Mutating a minibinder against a Vitreoscilla acetyltransferase

The starting design was a 90-residue minibinder with no well-defined position on its target, an acetyltransferase from Vitreoscilla. All structures and outcomes were computed rather than measured, with each effect judged by comparing predicted interfaces.

Target sequence: MLMRPANGDDLPQLAALEAACNPHPWTLKQLQQSLAQDSIDVIEHDGHIVAMLVSKSLFAEAEIYLINTAVTFRRQGLAKQLIAYLQQHNQRIFLEVRASNRTAQCAYASLGFQQIAIRRAYYVCDEGREDALILEWSC

Starting binder sequence: MTKEEELKAIKKEVEERLERFPPDTDDPKEHPPEFNWLRILLRLIRKYKEKYGLNDEFKKLKKIVIKYYKKNYPDDVFDDDSFKEFLEEL

Predicted structure:
């Protein structure tokens, strides 16, 4: 498996991975804009993008906007590898996670993230909206 | 980095955020996914003020960021004590 930055030729695979992972996926236009303005790091296996992390850094502080792992490649530490790479280049990282997503919360806690705030009714869900937990890691 | 280069970089990020995602909707897809970027910008503004003192250009940036925040993240939606404390200090 190879970790590398994404480029414009990756856009179809990025869109496909986002659509497979998110019931309310980013649009193609949002992904194109992100390629131009943000950092997108990917893990490639046999020519296929199997994980992606979208982030933006300024002066060693970063926010993770999006992190996806292909269903068949989950539980192999790919998301953790992408986050660890970002931790090597930053002193502080923020992200949001659904309050109901205990698996992701546990994974972020194992990487040293801590909850610092709540954004109420941020995410759409079947029963209306649910809170986002705002997590922070700092070295 | 010099004082001027740091200020230019911060100003550029404020302008890009305000242009990229103008959030006039409650739809999460139209609401900026970089919500915490505002937090990062305000922390950088605080660090700059501590290092160089506040100048007129940073006062303008502060007003833009605060106006954007108040328009798009009312207190009953965003529970962030560190940001509220930061606003009171500026």
């Amino acid at each position: 498996m190879l970790m590398r930055p994404a480029n414009g030729d990756d856009l179809p695979q990025l869109a496909a991975l986002e659509a497979a992972c998110n019931p309310h996926p980013w649009t193609l236009k949002q992904l194109q804009q992100s390629l131009a303005q943000d950092s997108i790091d990917v893990i490639e296996h046999d020519g296929h993008i199997v994980a992606m992390l979208v982030s933006k850094s300024l002066f060693a502080e970063a926010e993770i906007y999006l992190i996806n792992t292909a269903v068949t490649f989950r539980r192999q530490g790919l998301a953790k590898q992408l986050i660890a790479y970002l931790q090597q280049h930053n002193q502080r990282i923020f992200l949001e996670v659904r309050a109901s997503n205990r698996t992701a919360q546990c994974a972020y806690a194992s990487l040293g993230f801590q909850q610092i705030a709540i954004r109420r009714a941020y995410y759409v869900c079947d029963e209306g909206r649910e809170d986002a937990l705002i997590l922070e890691w700092s070295c | 980095m010099t004082k001027e280069e740091e200020l230019k970089a911060i100003k550029k990020e404020v302008e890009e955020r305000l242009e990229r995602f103008p959030p006039d909707t409650d739809d999460p897809k139209e609401h900026p996914p970089e919500f915490n970027w505002l937090r990062i910008l305000l922390r950088l503004i605080r660090k700059y003020k501590e290092k160089y003192g506040l100048n007129d250009e940073f006062k303008k940036l502060k007003k833009i960021v605060i106006k954007y925040y108040k328009k798009n993240y009312p207190d009953d939606v965003f529970d962030d004590d560190s940001f509220k404390e930061f606003l009171e200090e500026l």

Each candidate was made from the best design so far, called the reference, and compared with it. Mutated residues always belonged to the binder.

1. Glu13 to Ile in helix 1 was paired with Phe35 to Val in helix 2. Neither original residue had assignable contacts, since the reference could not be placed. The candidate underperformed in silico and was set aside. It too lacked a reliable position, so no contact explained the decline.

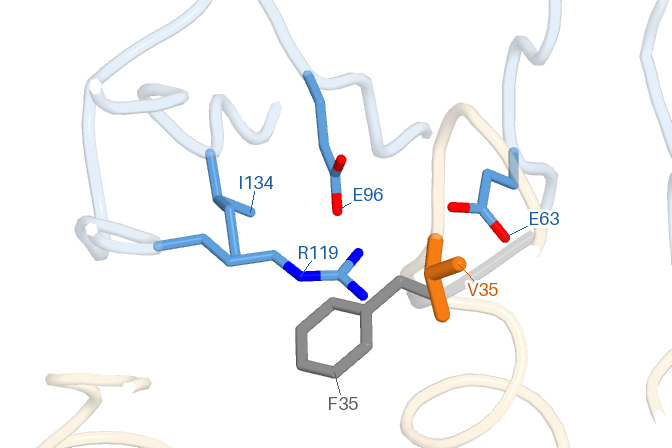
Phe35 to Val near target Glu63, Glu96, Arg119 and Ile134, with the old side chain in gray, the new one in orange and target residues in blue. In every panel, a dashed line is a polar contact in that particular model; only those that persist from model to model count as bonds in the text.

2. The next candidate combined Phe21 to His, in a loop, with Phe35 to Asn, again at positions without known partners. Predicted binding was about the same, and the reference stood. Exchanging these hydrophobic rings for more polar groups left the binder's placement uncertain.

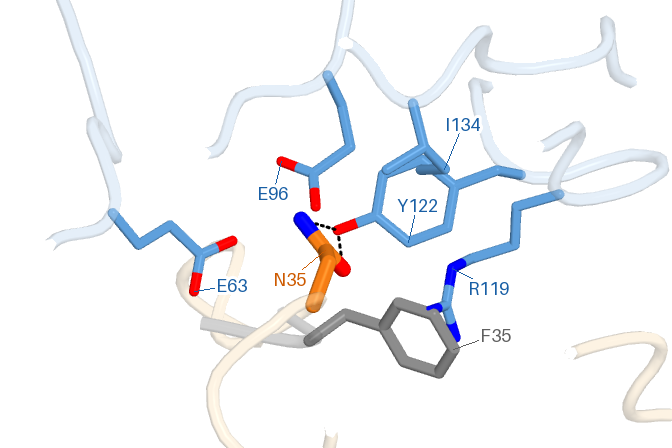
Phe35 to Asn beside target Glu63, Glu96, Arg119 and Tyr122.

3. Helix 2, whose contacts were still undefined, received Glu30 to Asp, Pro33 to Lys and Asn36 to Gly. This candidate outperformed the reference in silico and replaced it. The binder now adopted a definite pose, with Lys33 against target Trp26, Gly36 grazing target Glu63 and Glu96, and Asp30 lacking a regular partner. Lysine's long hydrocarbon stem can lie along an aromatic ring, and glycine may have allowed a closer approach, but the contributions could not be separated.

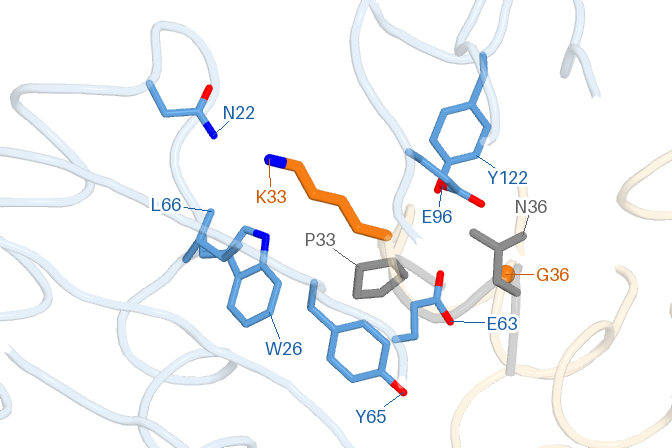
Pro33 to Lys and Asn36 to Gly among target Trp26, Glu63, Tyr65 and Glu96.

4. Glu13 to Asp was tested with Pro28 to Trp. Glu13 had formed a salt bridge with target Lys56 and rested on target Leu58, while Pro28, in helix 2, had brushed target Val124 and Arg129. The pair was predicted to be harmless but offered no gain and was not kept. The shorter Asp13 retained the packing without the salt bridge, and Trp28 found no lasting partner. That bridge therefore seemed dispensable in this setting.

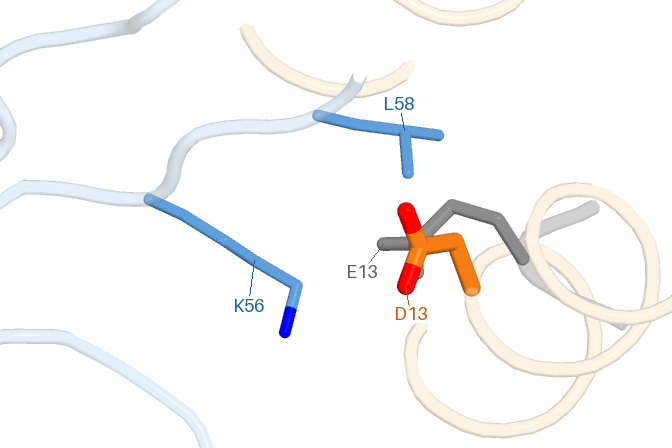
Glu13 to Asp next to target Lys56 and Leu58.

5. Glu6 to Asp, in helix 1, accompanied Phe35 to Val. Glu6 had lain against target Phe59, and Phe35 had made only light contact with target Glu96 and Arg119. Predicted affinity decreased sharply, and both mutations were dropped. The binder could no longer be placed reliably. Both side chains had been shortened, and valine is a mediocre helix former, so either lost packing or a disturbed helix 2 might have been responsible.

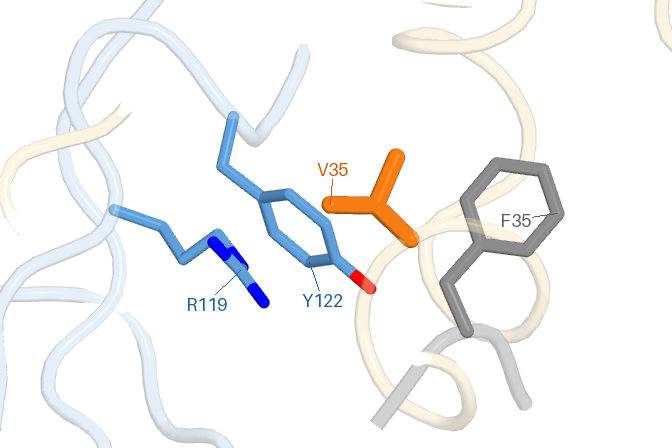
Phe35 to Val with target Arg119 and Tyr122.

6. Arg20 to Ala, Lys33 to Thr and Asn72 to Gln altered helices 1, 2 and 3, respectively. Arg20 had touched target Gln33, hydrogen-bonded to target Gln37 and paired with target Asp38. Lys33 had packed against target Trp26, and the backbone of Asn72 had hydrogen-bonded to target Arg119. Predicted binding was weaker, so the reference remained. The pose became uncertain, plausibly because alanine and threonine lacked the reach and charge of the residues they replaced.

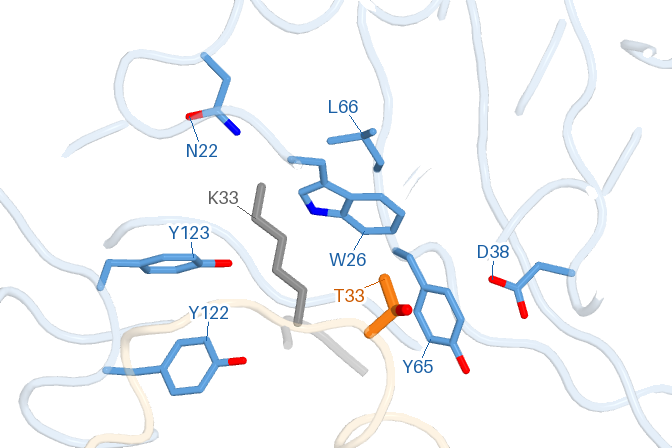
Lys33 to Thr, overlaid on the reference pose, near target Trp26, Asp38 and Tyr65.

7. Pro32 to Gln was made alone in helix 2, where the proline backbone had hydrogen-bonded to target Tyr122. The mutation was predicted to be helpful and was carried forward. Gln32 kept that bond, packed against target Tyr122 and Tyr123, and hydrogen-bonded to the latter. The binder also shifted, bringing its Lys29 onto target Trp26 and its Asp27 and Asp30 into hydrogen bonds with target Gln30, while helix 1 gave up some contacts. The benefit could have come from glutamine's polar reach, from removing a proline within a helix, or both.

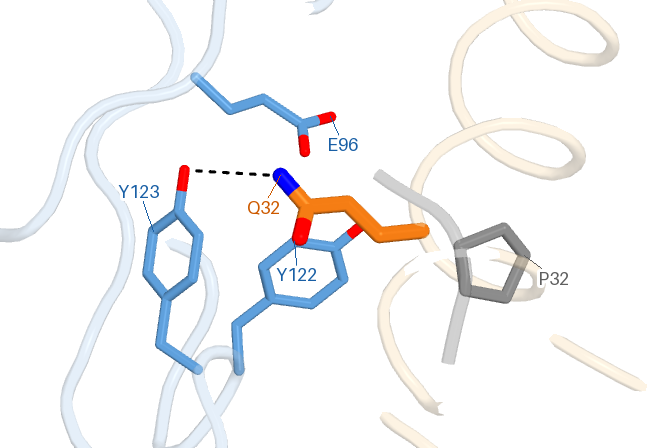
Pro32 to Gln alongside target Glu96, Tyr122 and Tyr123.

8. This candidate carried Lys29 to Met and Phe35 to Asp in helix 2, with Tyr73 to Phe in a loop. Lys29 had rested on target Trp26, Phe35 on target Arg119, and Tyr73 on target Arg119 and Tyr122. The combination underperformed in silico and was discarded. Met29 preserved its packing, but Phe73 lost target Tyr122. Asp35 formed a salt bridge with target Arg119 while lying close to target Glu96, so repulsion between the acids may have offset the attraction.

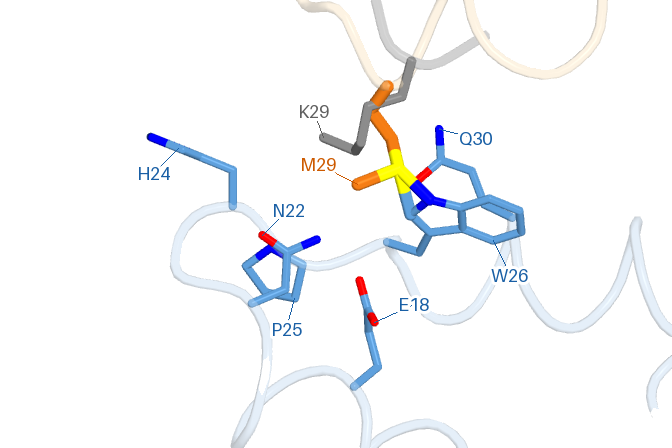
Lys29 to Met near target His24, Pro25, Trp26 and Gln30.

9. Glu13 to Asp was combined with the loop mutations Asp27 to Gln and Asp79 to Tyr. The original residues had engaged target Lys56, Gln30 and Ile116, respectively. Predicted affinity decreased, leaving the reference in place. Asp13 kept its salt bridge, and Tyr79 spread over target Gln115, Ile116 and Ile118. However, the pose moved, binder positions 27 and 30 lost their bonds to target Gln30, and binder Lys29 left target Trp26. The added packing apparently did not repay those losses.

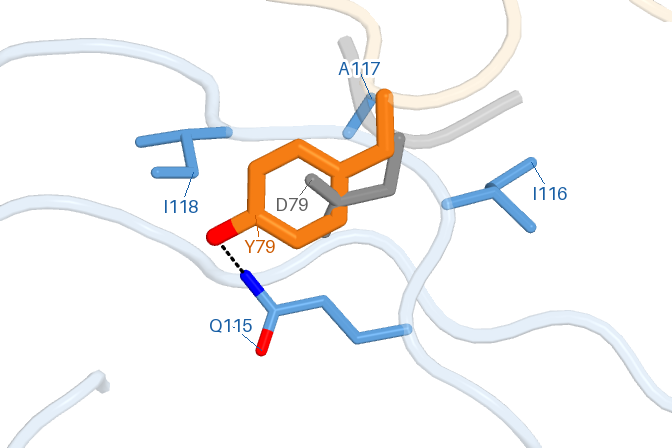
Asp79 to Tyr beside target Gln115, Ile116, Ala117 and Ile118.

10. Pro28 to Glu, Gln32 to Lys and Tyr73 to Phe came together. Pro28 had lacked a steady partner, Gln32 had engaged target Tyr122 and Tyr123, and Tyr73 had touched target Arg119 and Tyr122. The set was predicted to be harmful and was not retained. Lys32 turned toward target Tyr65 and Glu96, Glu28 only skimmed target Tyr122 and Tyr123, and Phe73 kept just target Arg119. A looser hold on the target's tyrosine-bearing loop was one possible cause.

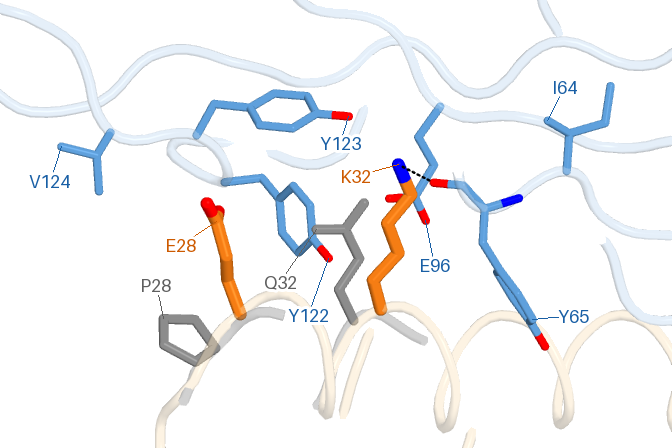
Gln32 to Lys and Pro28 to Glu among target Tyr65, Glu96, Tyr122 and Tyr123.

11. Pro28 to Leu and Gln32 to Thr were joined by Tyr69 to Lys in helix 3. Gln32 had held target Tyr122 and Tyr123, whereas Tyr69 had merely grazed target Arg119 and Pro28 had no consistent contact. Predicted binding was far weaker, and the reference stood. No dependable pose remained. A short, branched threonine may have been a poor substitute for glutamine, although the other mutations could also have contributed.

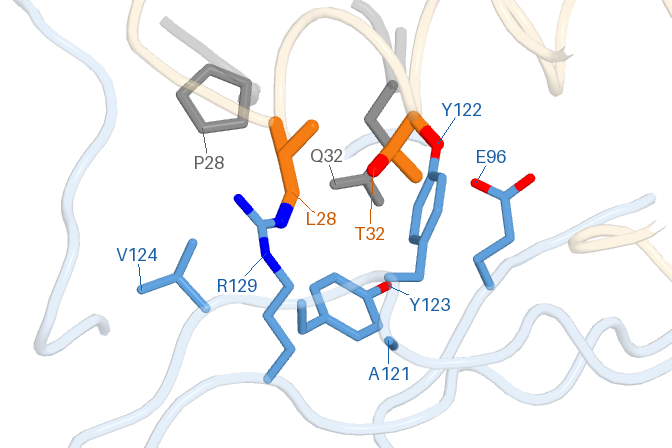
Gln32 to Thr and Pro28 to Leu near target Glu96, Tyr122, Tyr123 and Val124.

12. Lys29 to Asp changed only a residue that had lain against target Trp26. The candidate underperformed by a wide margin in silico and was rejected. This one mutation left the binder without a defined position. Lysine and methionine had both reached the tryptophan, suggesting that aspartate was too short for the job. Its negative charge, close to binder Asp27 and Asp30, may also have been unfavorable.

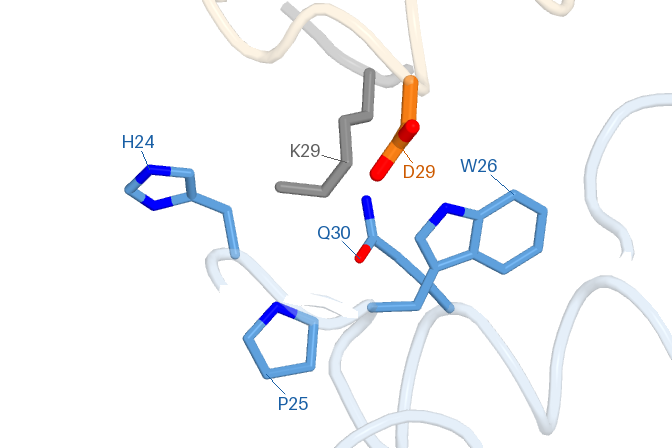
Lys29 to Asp with target His24, Pro25, Trp26 and Gln30.

13. Ala9 to Ile in helix 1, Leu44 to Gln in helix 2 and Phe78 to Ile in a loop were introduced together. Ala9 had made no persistent contact, Leu44 had packed against target Leu58, Phe59 and Glu61, and Phe78 had brushed target Ile116 and Ala117. Predicted affinity increased, and the candidate became the reference. Ile9 reached target Phe59, while Gln44 kept the hydrophobic contacts and hydrogen-bonded to target Glu61, which also gained a salt bridge from binder Lys47. Ile78 had no regular partner. The set probably suited a surface where hydrophobic residues adjoined an acid.

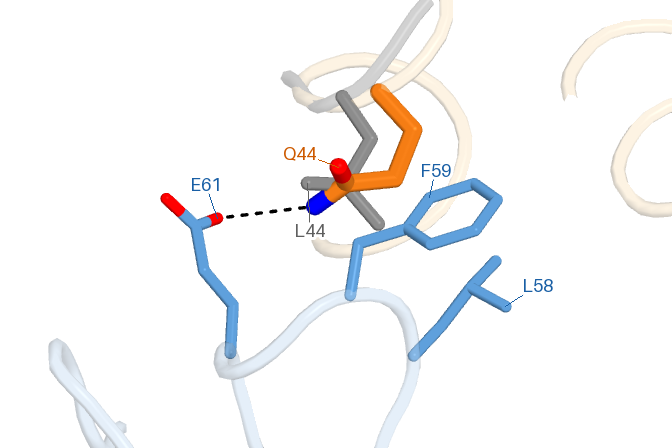
Leu44 to Gln beside target Leu58, Phe59 and Glu61.

14. Pro28 to Gln replaced a residue that by now lightly touched target Tyr122. Predicted binding was essentially unchanged, and the mutation was not adopted. Gln28 packed against that tyrosine and formed hydrogen bonds with it involving each residue's backbone. Such bonds may have done little more than replace those made with water.

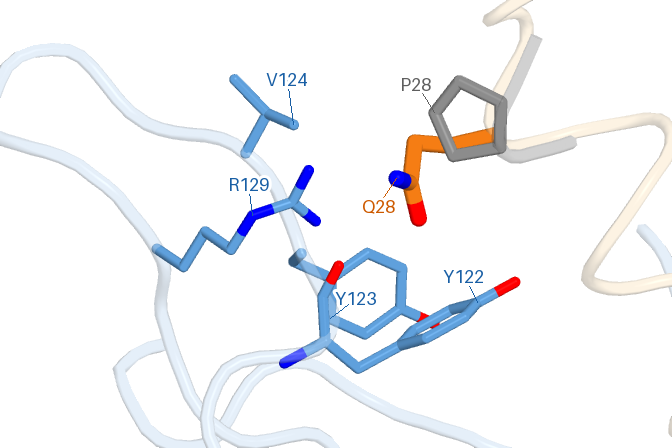
Pro28 to Gln near target Tyr122, Tyr123, Val124 and Arg129.

15. Gly36 to Ser and Arg43 to Ile both fell in helix 2. Gly36 had just reached target Glu63. Arg43 had formed a salt bridge with target Glu61 and packed against target Phe94 and Arg92, despite the latter's like charge. The pair was predicted to be very harmful and was dropped. Ser36 contacted target Glu63 and hydrogen-bonded to target Glu96, and Ile43 lay against target Glu61 and Phe94. However, target Glu61 lost both that salt bridge and its hydrogen bond from binder Gln44. Covering an acid with a hydrophobic group may have been costly, as may crowding at position 36.

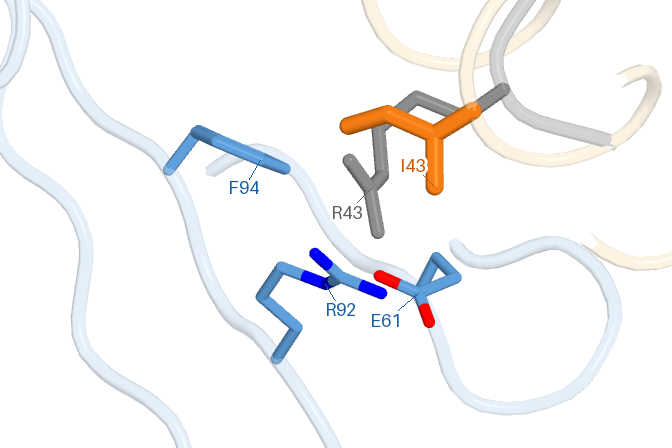
Arg43 to Ile among target Glu61, Arg92 and Phe94.

16. Ile9 to Val was paired with Asp76 to Ala in a loop. Ile9 had touched target Phe59, and Asp76 had made a salt bridge with target Arg119. The candidate roughly matched the reference in silico and did not displace it. Val9 still reached the phenylalanine, whereas Ala76 lost contact. A smaller hydrophobic residue seemed adequate at position 9, and the loop's salt bridge appeared unnecessary.

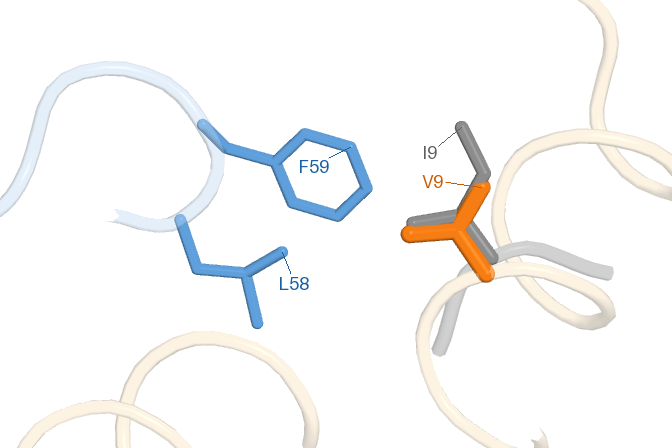
Ile9 to Val next to target Leu58 and Phe59.

17. Arg17 to His in helix 1 and His31 to Asn in helix 2 replaced residues without stable target contacts. Predicted binding was stronger, and both were carried forward. Asn31 packed against and hydrogen-bonded to target Tyr122, while His17 remained unengaged. Elsewhere, binder Arg20 replaced binder Lys33 as the salt-bridge partner of target Asp38. The tyrosine contact offered a plausible explanation, although neither mutation was tested alone.

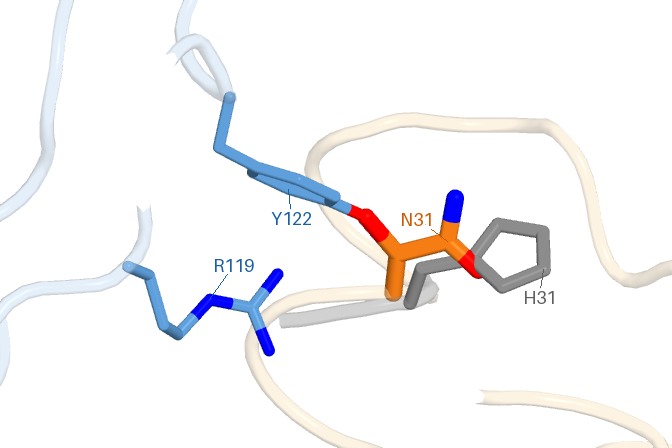
His31 to Asn with target Arg119 and Tyr122.

18. Pro28 to Gln was combined with Val77 to Lys in a loop. Pro28 had grazed target Val124, and Val77 had skimmed target Arg119 and Arg120. The candidate outperformed the reference in silico, and both mutations were kept. Gln28 hydrogen-bonded with target Tyr122 and rested on target Tyr123, and the backbone of binder Gln32 regained its bond to target Tyr122. Lys77 had no steady partner. Because Pro28 to Gln alone had been neutral, the gain may have depended on Lys77 or on the mutations adopted in between.

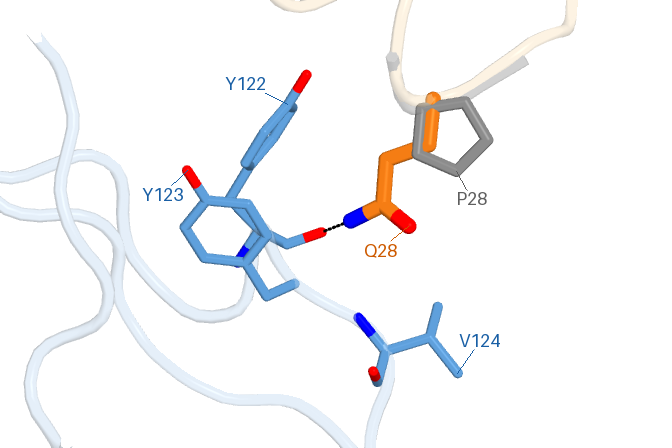
Pro28 to Gln alongside target Tyr122, Tyr123 and Val124.

Candidate 18 was the best design overall, with a confidently modelled interface and far stronger predicted binding than the starting design. It accumulated the mutations of candidates 3, 7, 13, 17 and 18.

Final binder sequence: MTKEEELKIIKKEVEEHLERFPPDTDDQKDNQKEFGWLRILLRQIRKYKEKYGLNDEFKKLKKIVIKYYKKNYPDDKIDDDSFKEFLEEL

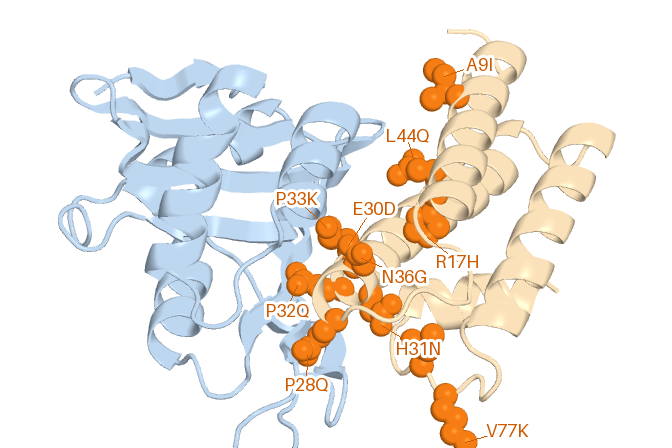
The whole final complex, with the target in pale blue, the binder in pale orange and side chains that differ from the start as orange spheres.

The predictions favored a binder that engaged this target mainly through helix 2. Near its beginning, they favored long side chains at Lys29 and Lys33 to cover target Trp26, and glutamines at positions 28 and 32 to meet the loop bearing target Tyr122 and Tyr123. Binder Asp27 and Asp30 supplied hydrogen bonds to target Gln30, and binder Phe35 rested on target Arg119. Single mutations gave the clearest evidence for Lys29 and Gln32.

Farther along, the favored pattern was positive charge beside hydrophobic packing. Binder Arg39 paired with target Glu63, binder Arg43 and Lys47 paired with target Glu61, and binder Gln44 hydrogen-bonded to that same acid. Binder Trp37 and Ile40 covered the target's strands around Leu58 and Phe94. From helix 1, Ile9 and Ile10 packed against target Phe59, while Glu13 and Arg20 complemented target Lys56 and Asp38.

The predictions argued against aspartate at binder position 29. Less directly, because other mutations accompanied them, they disfavored lysine or threonine at 32, shortened side chains at 20 and 33, valine or aspartate at 35, and serine at 36 together with isoleucine at 43. They generally favored preserving the contacts with target Trp26, Tyr122 and Glu61 over adding new ones elsewhere.